Interviewer: The target is macromomycin, a protein from Streptomyces.

Its sequence is: MLQNTSRFLARAGATVGVAAGLAFSLPADRDGAPGVTVTPATGLSNGQTVTVSATGLTPGTVYHVGQCAVVEPGVIGCDATTSTDVTADAAGKITAQLKVHSSFQAVVGANGTPWGTVNCKVVSCSAGLGSDSGEGAAQAITFA

The starting design, a minibinder of 63 residues, is: DERKEFFKKEFGKSRAAFLAMFAFAMALQASGNPGAVVRFDDLSDDEFRLFEEIFRRFLRADQ

Predicted starting complex, target first:
């Protein structure tokens, strides 16, 4: 039972600081900082496999790798059908393969509640990873 | 720091904390720090307030 477009906006306007593009500066950058890289990240085709590489992770921790978008202010919707779990190696590194789609059925929340269709040519989508111990990283992906 | 301890307990109970941290990382990526790893234990006070709002929205999105 997918919701229509009006559900999109059910909680609109309540969010401060969760809009895309809001700047919180982290001190870490490419100078030895932990990070994730998605290769390739642009010019993607529907159903293309990308490589998600990450460093500076917690060794031995399982990370959930997936494709997601912000579907409402402060709400992330992810493709549950393509997500995969990968364990960081002893050096705190992951290399994972992720099949990405230009359009997918998103789920939201801890229970995976169906949200609806995300079109990554209209809204910004990302590929990334997160752990149940409170680590997360993402990079925007764009489709041709 | 007692508010952070509450959320650490929630991390052990559900995947909502994972989704909230991934959403927070996506927001930071859009602001110009692409790919940077974000860790809950390293959040500034301002970042933690943003995380709280995101996390509450993830909980509401389920019901």
């Amino acid at each position: 039972m997918l919701q229509n477009t009006s559900r999109f906006l059910a909680r609109a306007g309540a969010t401060v600081g969760v809009a895309a593009g809001l700047a919180f500066s982290l001190p870490a950058d490419r100078d030895g900082a932990p990070g994730v890289t998605v290769t390739p990240a642009t010019g993607l085709s529907n159903g293309q496999t990308v490589t998600v590489s990450a460093t500076g992770l917690t060794p031995g921790t399982v990370y959930h790798v997936g494709q997601c978008a912000v579907v409402e202010p402060g709400v992330i919707g992810c493709d549950a059908t393509t997500s995969t779990d990968v364990t960081a190696d002893a050096a705190g590194k992951i290399t994972a393969q992720l099949k990405v789609h230009s359009s997918f059925q998103a789920v939201v929340g801890a229970n995976g509640t169906p949200w609806g269709t995300v079109n990554c040519k209209v809204v910004s989508c990302s590929a990334g990873l997160g752990s149940d111990s409170g680590e997360g990283a993402a990079q925007a992906i764009t489709f041709a | 720091d007692e508010r952070k301890e509450f959320f650490k307990k929630e991390f052990g109970k559900s995947r909502a904390a994972f989704l909230a941290m991934f959403a927070f990382a996506m927001a930071l990526q859009a602001s110009g720090n692409p790919g940077a790893v974000v860790r809950f234990d390293d959040l500034s006070d301002d970042e933690f307030r943003l995380f709280e709002e995101i996390f509450r929205r993830f909980l509401r999105a389920d019901q």

Where does the binder sit?

Designer: Its second helix lies across target strands carrying His64, Cys68, Ile76 and Ser126 to Ser131. The following binder loop makes backbone hydrogen bonds along target Gly134 to Ala138, and the third helix reaches the target loops around Gly74 and Gly109. All structures and binding effects here are computed predictions, and none is measured.

Interviewer: The starting design is our reference until a candidate improves on it. What does the substitution F18W do?

Designer: Binder Phe18, in the second helix, rests against target His64, Gly130 and Ser131. Tryptophan is predicted to leave binding about the same, so the reference stays. The larger ring keeps those partners, and although the binder shifts and gains hydrogen bonds elsewhere, no clear advantage follows.

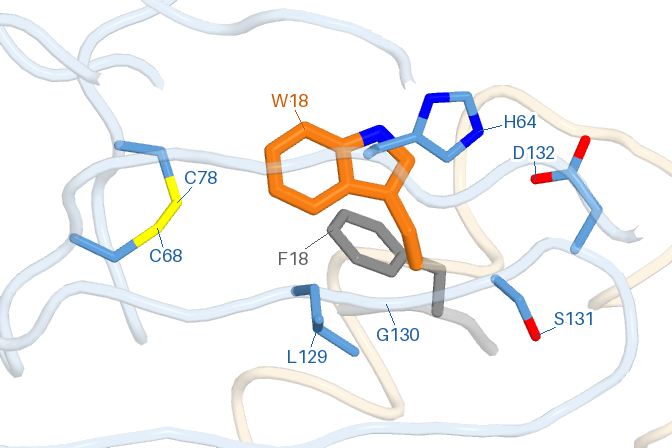
F18W is shown with the old side chain gray, the new one orange, and target residues, including His64, Gly130 and Ser131, blue. In every panel, a dashed line is a polar contact in that particular model; the text follows the consensus of the predictions, so the two can differ.

Interviewer: What about L19I/R39M/E47F?

Designer: Binder Leu19 touches target Gly109, while Glu47 has no steady partner. Binder Arg39 forms a salt bridge with target Glu135 and a hydrogen bond to the Gly56 backbone. The combination is predicted to diminish binding greatly, and the binder cannot be placed reliably. Methionine can make neither of arginine's polar interactions, which may contribute.

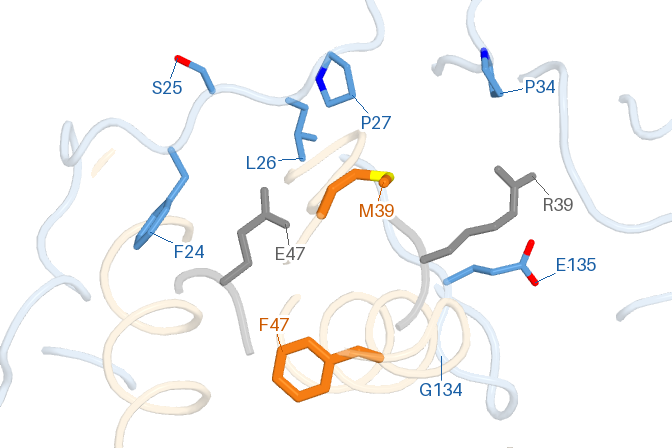
R39M/E47F is overlaid on the reference pose near target Leu26, Pro27 and Glu135.

Interviewer: How does A23E/V38I fare?

Designer: Binder Ala23 sits against target Ile76, and binder Val38 pairs its backbone with target Gly136. Predicted binding is sharply diminished, with no dependable arrangement of the complex. A charge beside hydrophobic Ile76 could be costly, but so could extra bulk in the loop.

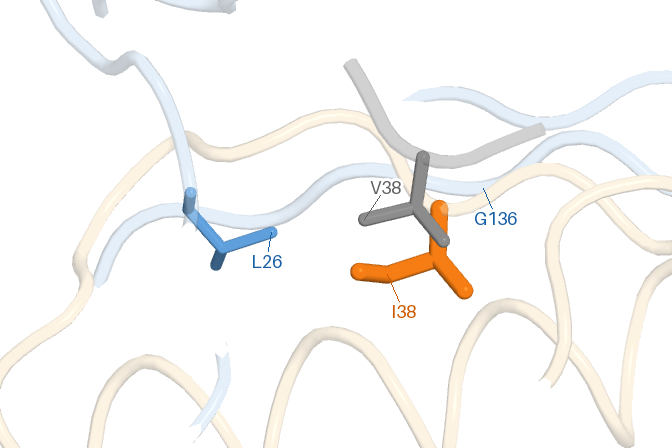
V38I is shown with target Leu26 and Gly136.

Interviewer: And R15Q/F22R/F58Y?

Designer: Binder Arg15 hydrogen-bonds to target His64, Phe22 covers a target patch including Cys68, Ile76 and Leu129, and Phe58 meets target Ile76 and Gly109. These substitutions are predicted to diminish binding and leave the pose uncertain. Burying arginine on that nonpolar patch is a plausible cause, though it is not tested alone.

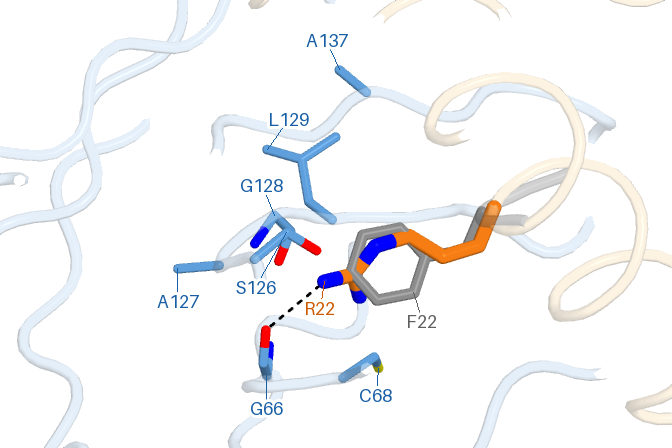
F22R appears among target Gly66, Cys68, Gly128 and Leu129.

Interviewer: What happens with F11Y/L28N/R57E?

Designer: Binder Phe11 and Leu28 make no consistent target contact, while Arg57 lies against target Pro73 and Gly74. Binding is predicted to diminish greatly. There is no trustworthy pose to explain why, though reversing a charge or putting asparagine in a helix could each do harm.

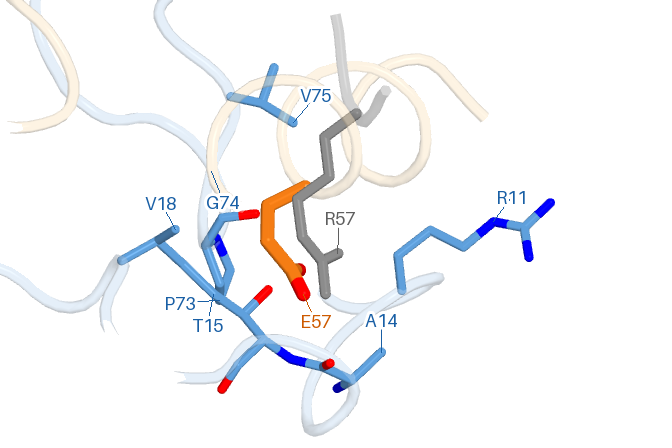
R57E is overlaid on the reference pose near target Pro73, Gly74 and Val75.

Interviewer: What of R15K/R39S/R60E?

Designer: Binder Arg15 engages target His64, Arg39 engages target Gly56 and Glu135, and Arg60 has no regular partner. This candidate is predicted to diminish binding, and its placement is unclear. Serine probably cannot replace arginine's reach and charge, although the other substitutions may also matter.

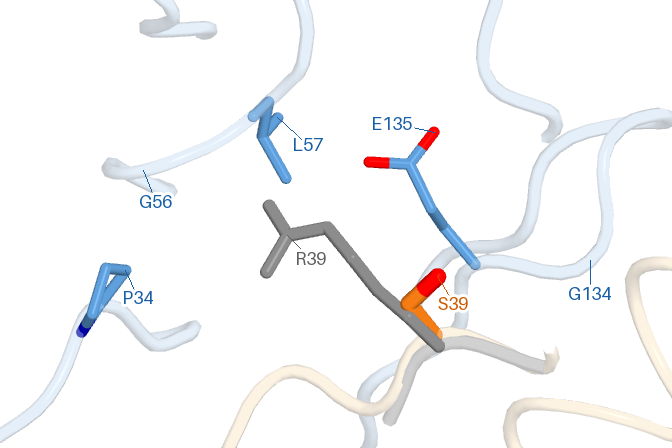
R39S is shown near target Gly56, Leu57 and Glu135.

Interviewer: What does F18W/F58M do?

Designer: Binder Phe18 touches target His64, Gly130 and Ser131, and Phe58, in the third helix, touches target Ile76 and Gly109. The pair is predicted to boost binding and becomes the reference. Trp18 keeps the same partners, while Met58 lies against target Val75 and Ile76. Binder Phe22 also gains target Gly66, and Met26 gains target Ala138. Since F18W alone is neutral, flexible methionine may let the helices settle better, by itself or together with tryptophan.

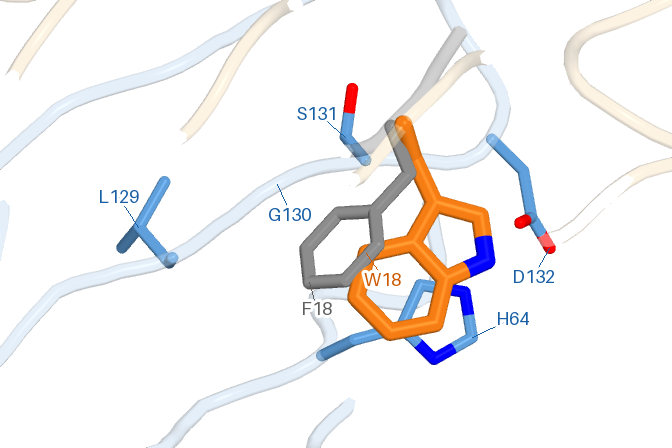
F18W is shown beside target His64, Gly130, Ser131 and Asp132.

Interviewer: From that reference, how does A16S/W18F/M21F do?

Designer: All lie in the second helix. Binder Ala16 touches target Ala110, Trp18 sits by target His64, and Met21 meets target Gly134 and Glu135. Predicted binding diminishes steeply. The pose shifts, Ser16 only grazes Ala110, and binder Ala25 and Met26 lose target Gly136 and Ile76, respectively. Phenylalanine at 18 is tolerated in the starting design, so suspicion falls more on rigid Phe21 or polar Ser16.

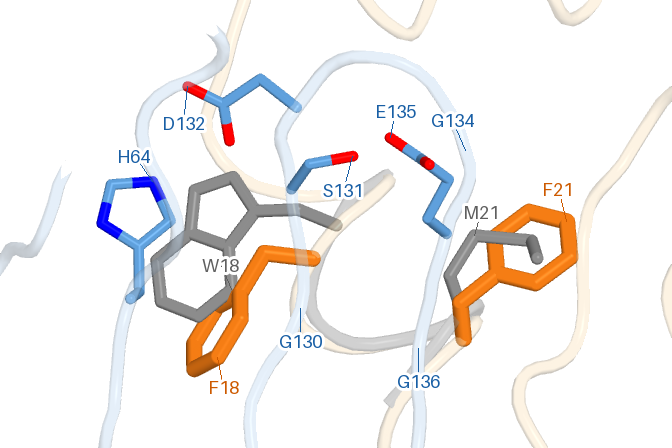
W18F/M21F appears with target His64, Ser131, Gly134 and Glu135.

Interviewer: And K13G/A17F/G35P?

Designer: Binder Lys13 and Ala17 have no stable target contacts, while binder Gly35 makes backbone hydrogen bonds with target Val36 and Ala138. Together the substitutions are predicted to boost binding, and all carry forward. Gly13 makes a backbone hydrogen bond with target Asp132, Phe17 covers target Asp132 and Gly134, and binder Lys8 bonds to the target Ser133 backbone. Pro35 makes only light contact. Glycine may let the turn approach the target while the ring adds buried surface, but their shares cannot be separated.

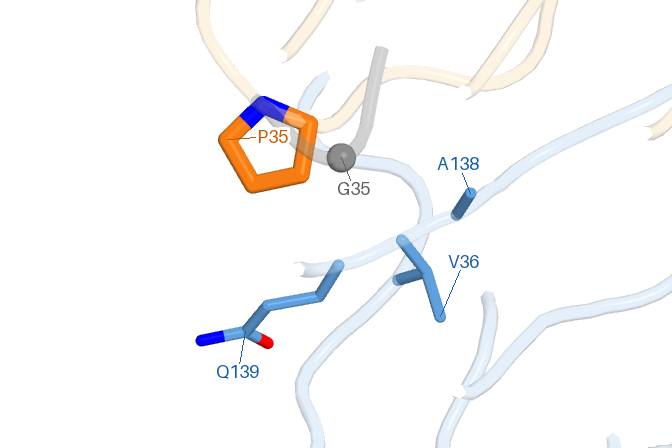
G35P is shown with target Val36, Ala138 and Gln139.

Interviewer: What comes of I54F?

Designer: Binder Ile54, in the third helix, just brushes target Gly74. Predicted binding is essentially unchanged, so the substitution is not kept. The ring does settle against Gly74, but that added contact seems to be worth little.

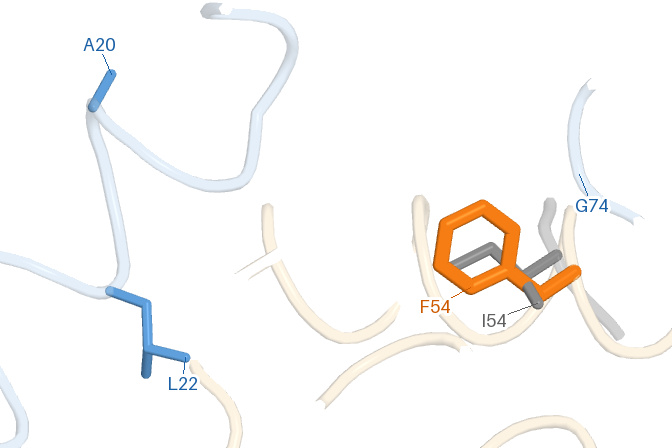
I54F appears near target Ala20, Leu22 and Gly74.

Interviewer: How about V38L?

Designer: Binder Val38 both nestles against target Gly136 and pairs with its backbone. Leucine is predicted to diminish binding. The hydrogen bond survives, but neither Leu38 nor binder Ala25 fits snugly against Gly136. Compact, beta-branched valine probably suits this strand-like stretch better.

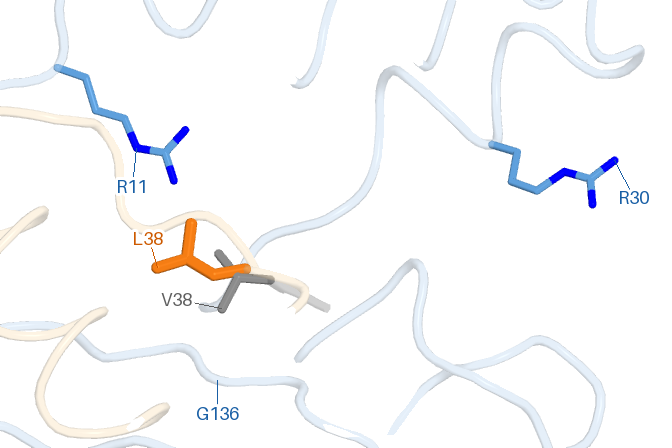
V38L is shown with target Arg11, Arg30 and Gly136.

Interviewer: And the combination M26A/V38L?

Designer: Binder Met26 reaches from the second helix to target Cys68, Ala69, Ile76, Ser126 and Ala138, while Val38 lies on target Gly136. This pair is predicted to diminish binding greatly. Ala26 only skims Ser126 and Ala138, and Leu38 again keeps just its backbone bond. The drop exceeds that of V38L alone, suggesting that removing methionine leaves a costly gap.

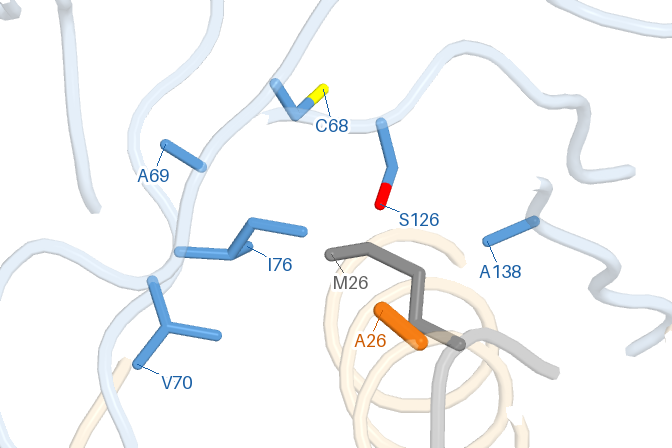
M26A appears among target Cys68, Ala69, Ile76, Ser126 and Ala138.

Interviewer: What does Q29V do?

Designer: Binder Gln29, late in the second helix, touches target Gln139 and hydrogen-bonds to the Ala140 backbone. Valine is predicted to boost binding, making this the new reference. Val29 gives up those contacts and scarcely reaches target Ala138, so its own contacts do not explain the gain. Binder Ser31 now meets target Leu26, and Pro35 meets target Pro34, so the benefit may be indirect.

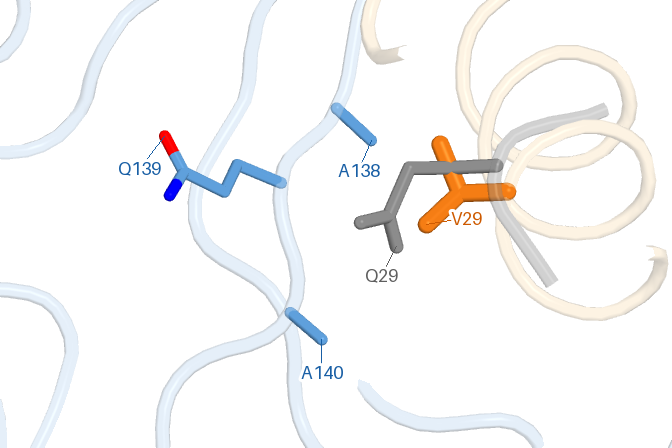
Q29V is shown beside target Ala138, Gln139 and Ala140.

Interviewer: What about A16W/M26F/P35F?

Designer: Binder Ala16 touches target Ala110, and Met26 fills the patch around target Cys68. Binder Pro35 touches target Pro34 and Gln139, with backbone bonds to target Gly35 and Val36. Binding is predicted to diminish severely, and no reliable pose emerges. The bulky rings may overcrowd close-fitting sites, though none can be blamed individually.

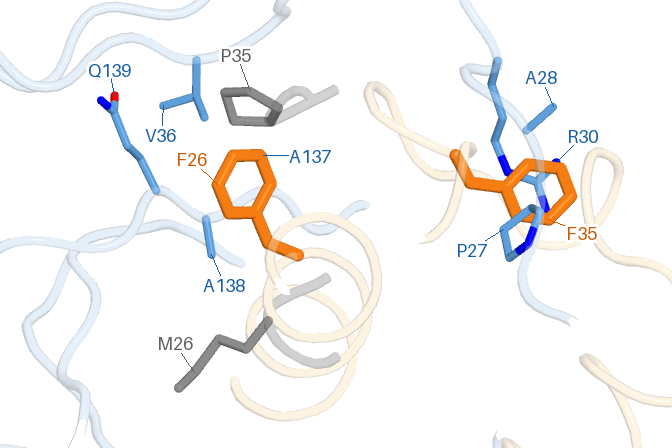
M26F/P35F is overlaid on the reference pose near target Val36, Ala137, Ala138 and Gln139.

Interviewer: How does M26A fare alone?

Designer: Binder Met26 still spans target Cys68, Ala69, Ile76, Ser126 and Ala138. Shortening it is predicted to diminish binding. Alanine makes only glancing contact with target Thr15, Ser126 and Ala138, supporting the idea that this patch needs a long nonpolar side chain.

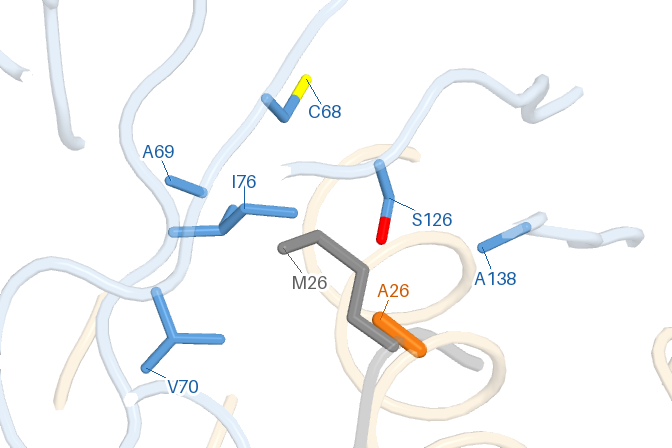
M26A is shown with target Cys68, Val70, Ile76 and Ser126.

Interviewer: And V38L on the reference carrying Val29?

Designer: Here binder Val38 touches target Arg30 as well as Gly136. Leucine is again predicted to diminish binding. It retains the backbone bond but loses the close fit against both residues, and binder Ala25 again loses Gly136, pointing to the same shape mismatch.

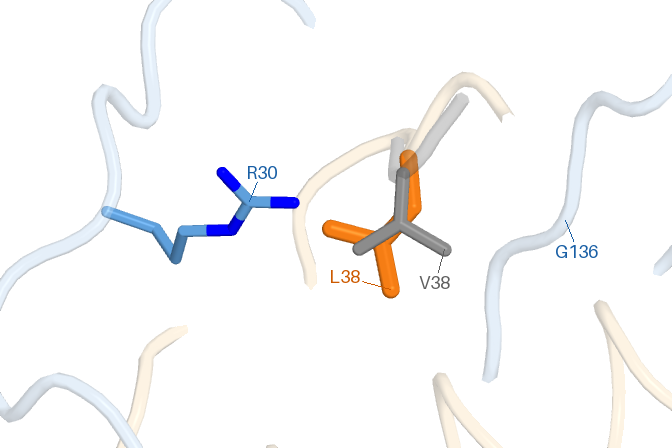
V38L appears beside target Arg30 and Gly136.

Interviewer: Which design is best overall?

Designer: The one carrying K13G/A17F/F18W/Q29V/G35P/F58M. Together these are predicted to boost binding greatly over the start, with a confidently modelled interface.

Its sequence is: DERKEFFKKEFGGSRAFWLAMFAFAMALVASGNPPAVVRFDDLSDDEFRLFEEIFRRMLRADQ

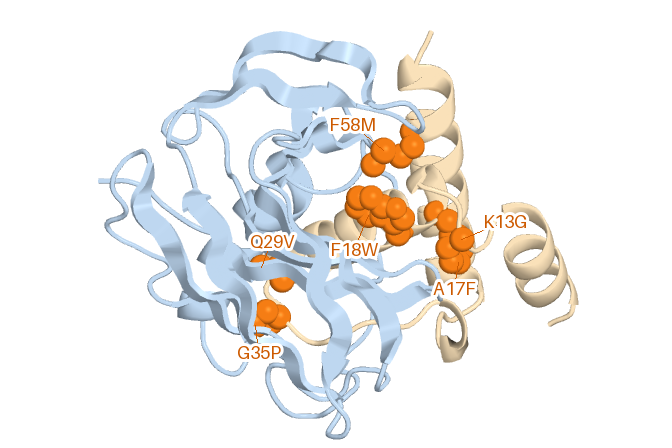
The whole final complex shows the target in pale blue, the binder in pale orange, and side chains that differ from the start as orange spheres.

Interviewer: What does this target want from a binder?

Designer: The predictions favor a nonpolar face on the second helix, with aromatic Phe22 and long, flexible Met26 over target Cys68 and Ile76. Met26 has the most direct support. An aromatic residue at binder position 18 lies by target His64, and small Ala23 and Ala25 sit close to the target surface.

They also favor a binder loop that pairs with the target backbone, with valine at 38 against target Gly136 and arginine at 39 beside target Glu135. Binder Gly13, Phe17 and Pro35 are favored as a group, Met58 alongside Trp18, and Val29 as a single substitution.

The clearest things to avoid are alanine at binder position 26 and leucine at 38. Less certainly, because the substitutions come in groups, the predictions disfavor charges at 22 or 23, loss of Arg39, and bulky rings at 16, 21, 26 or 35.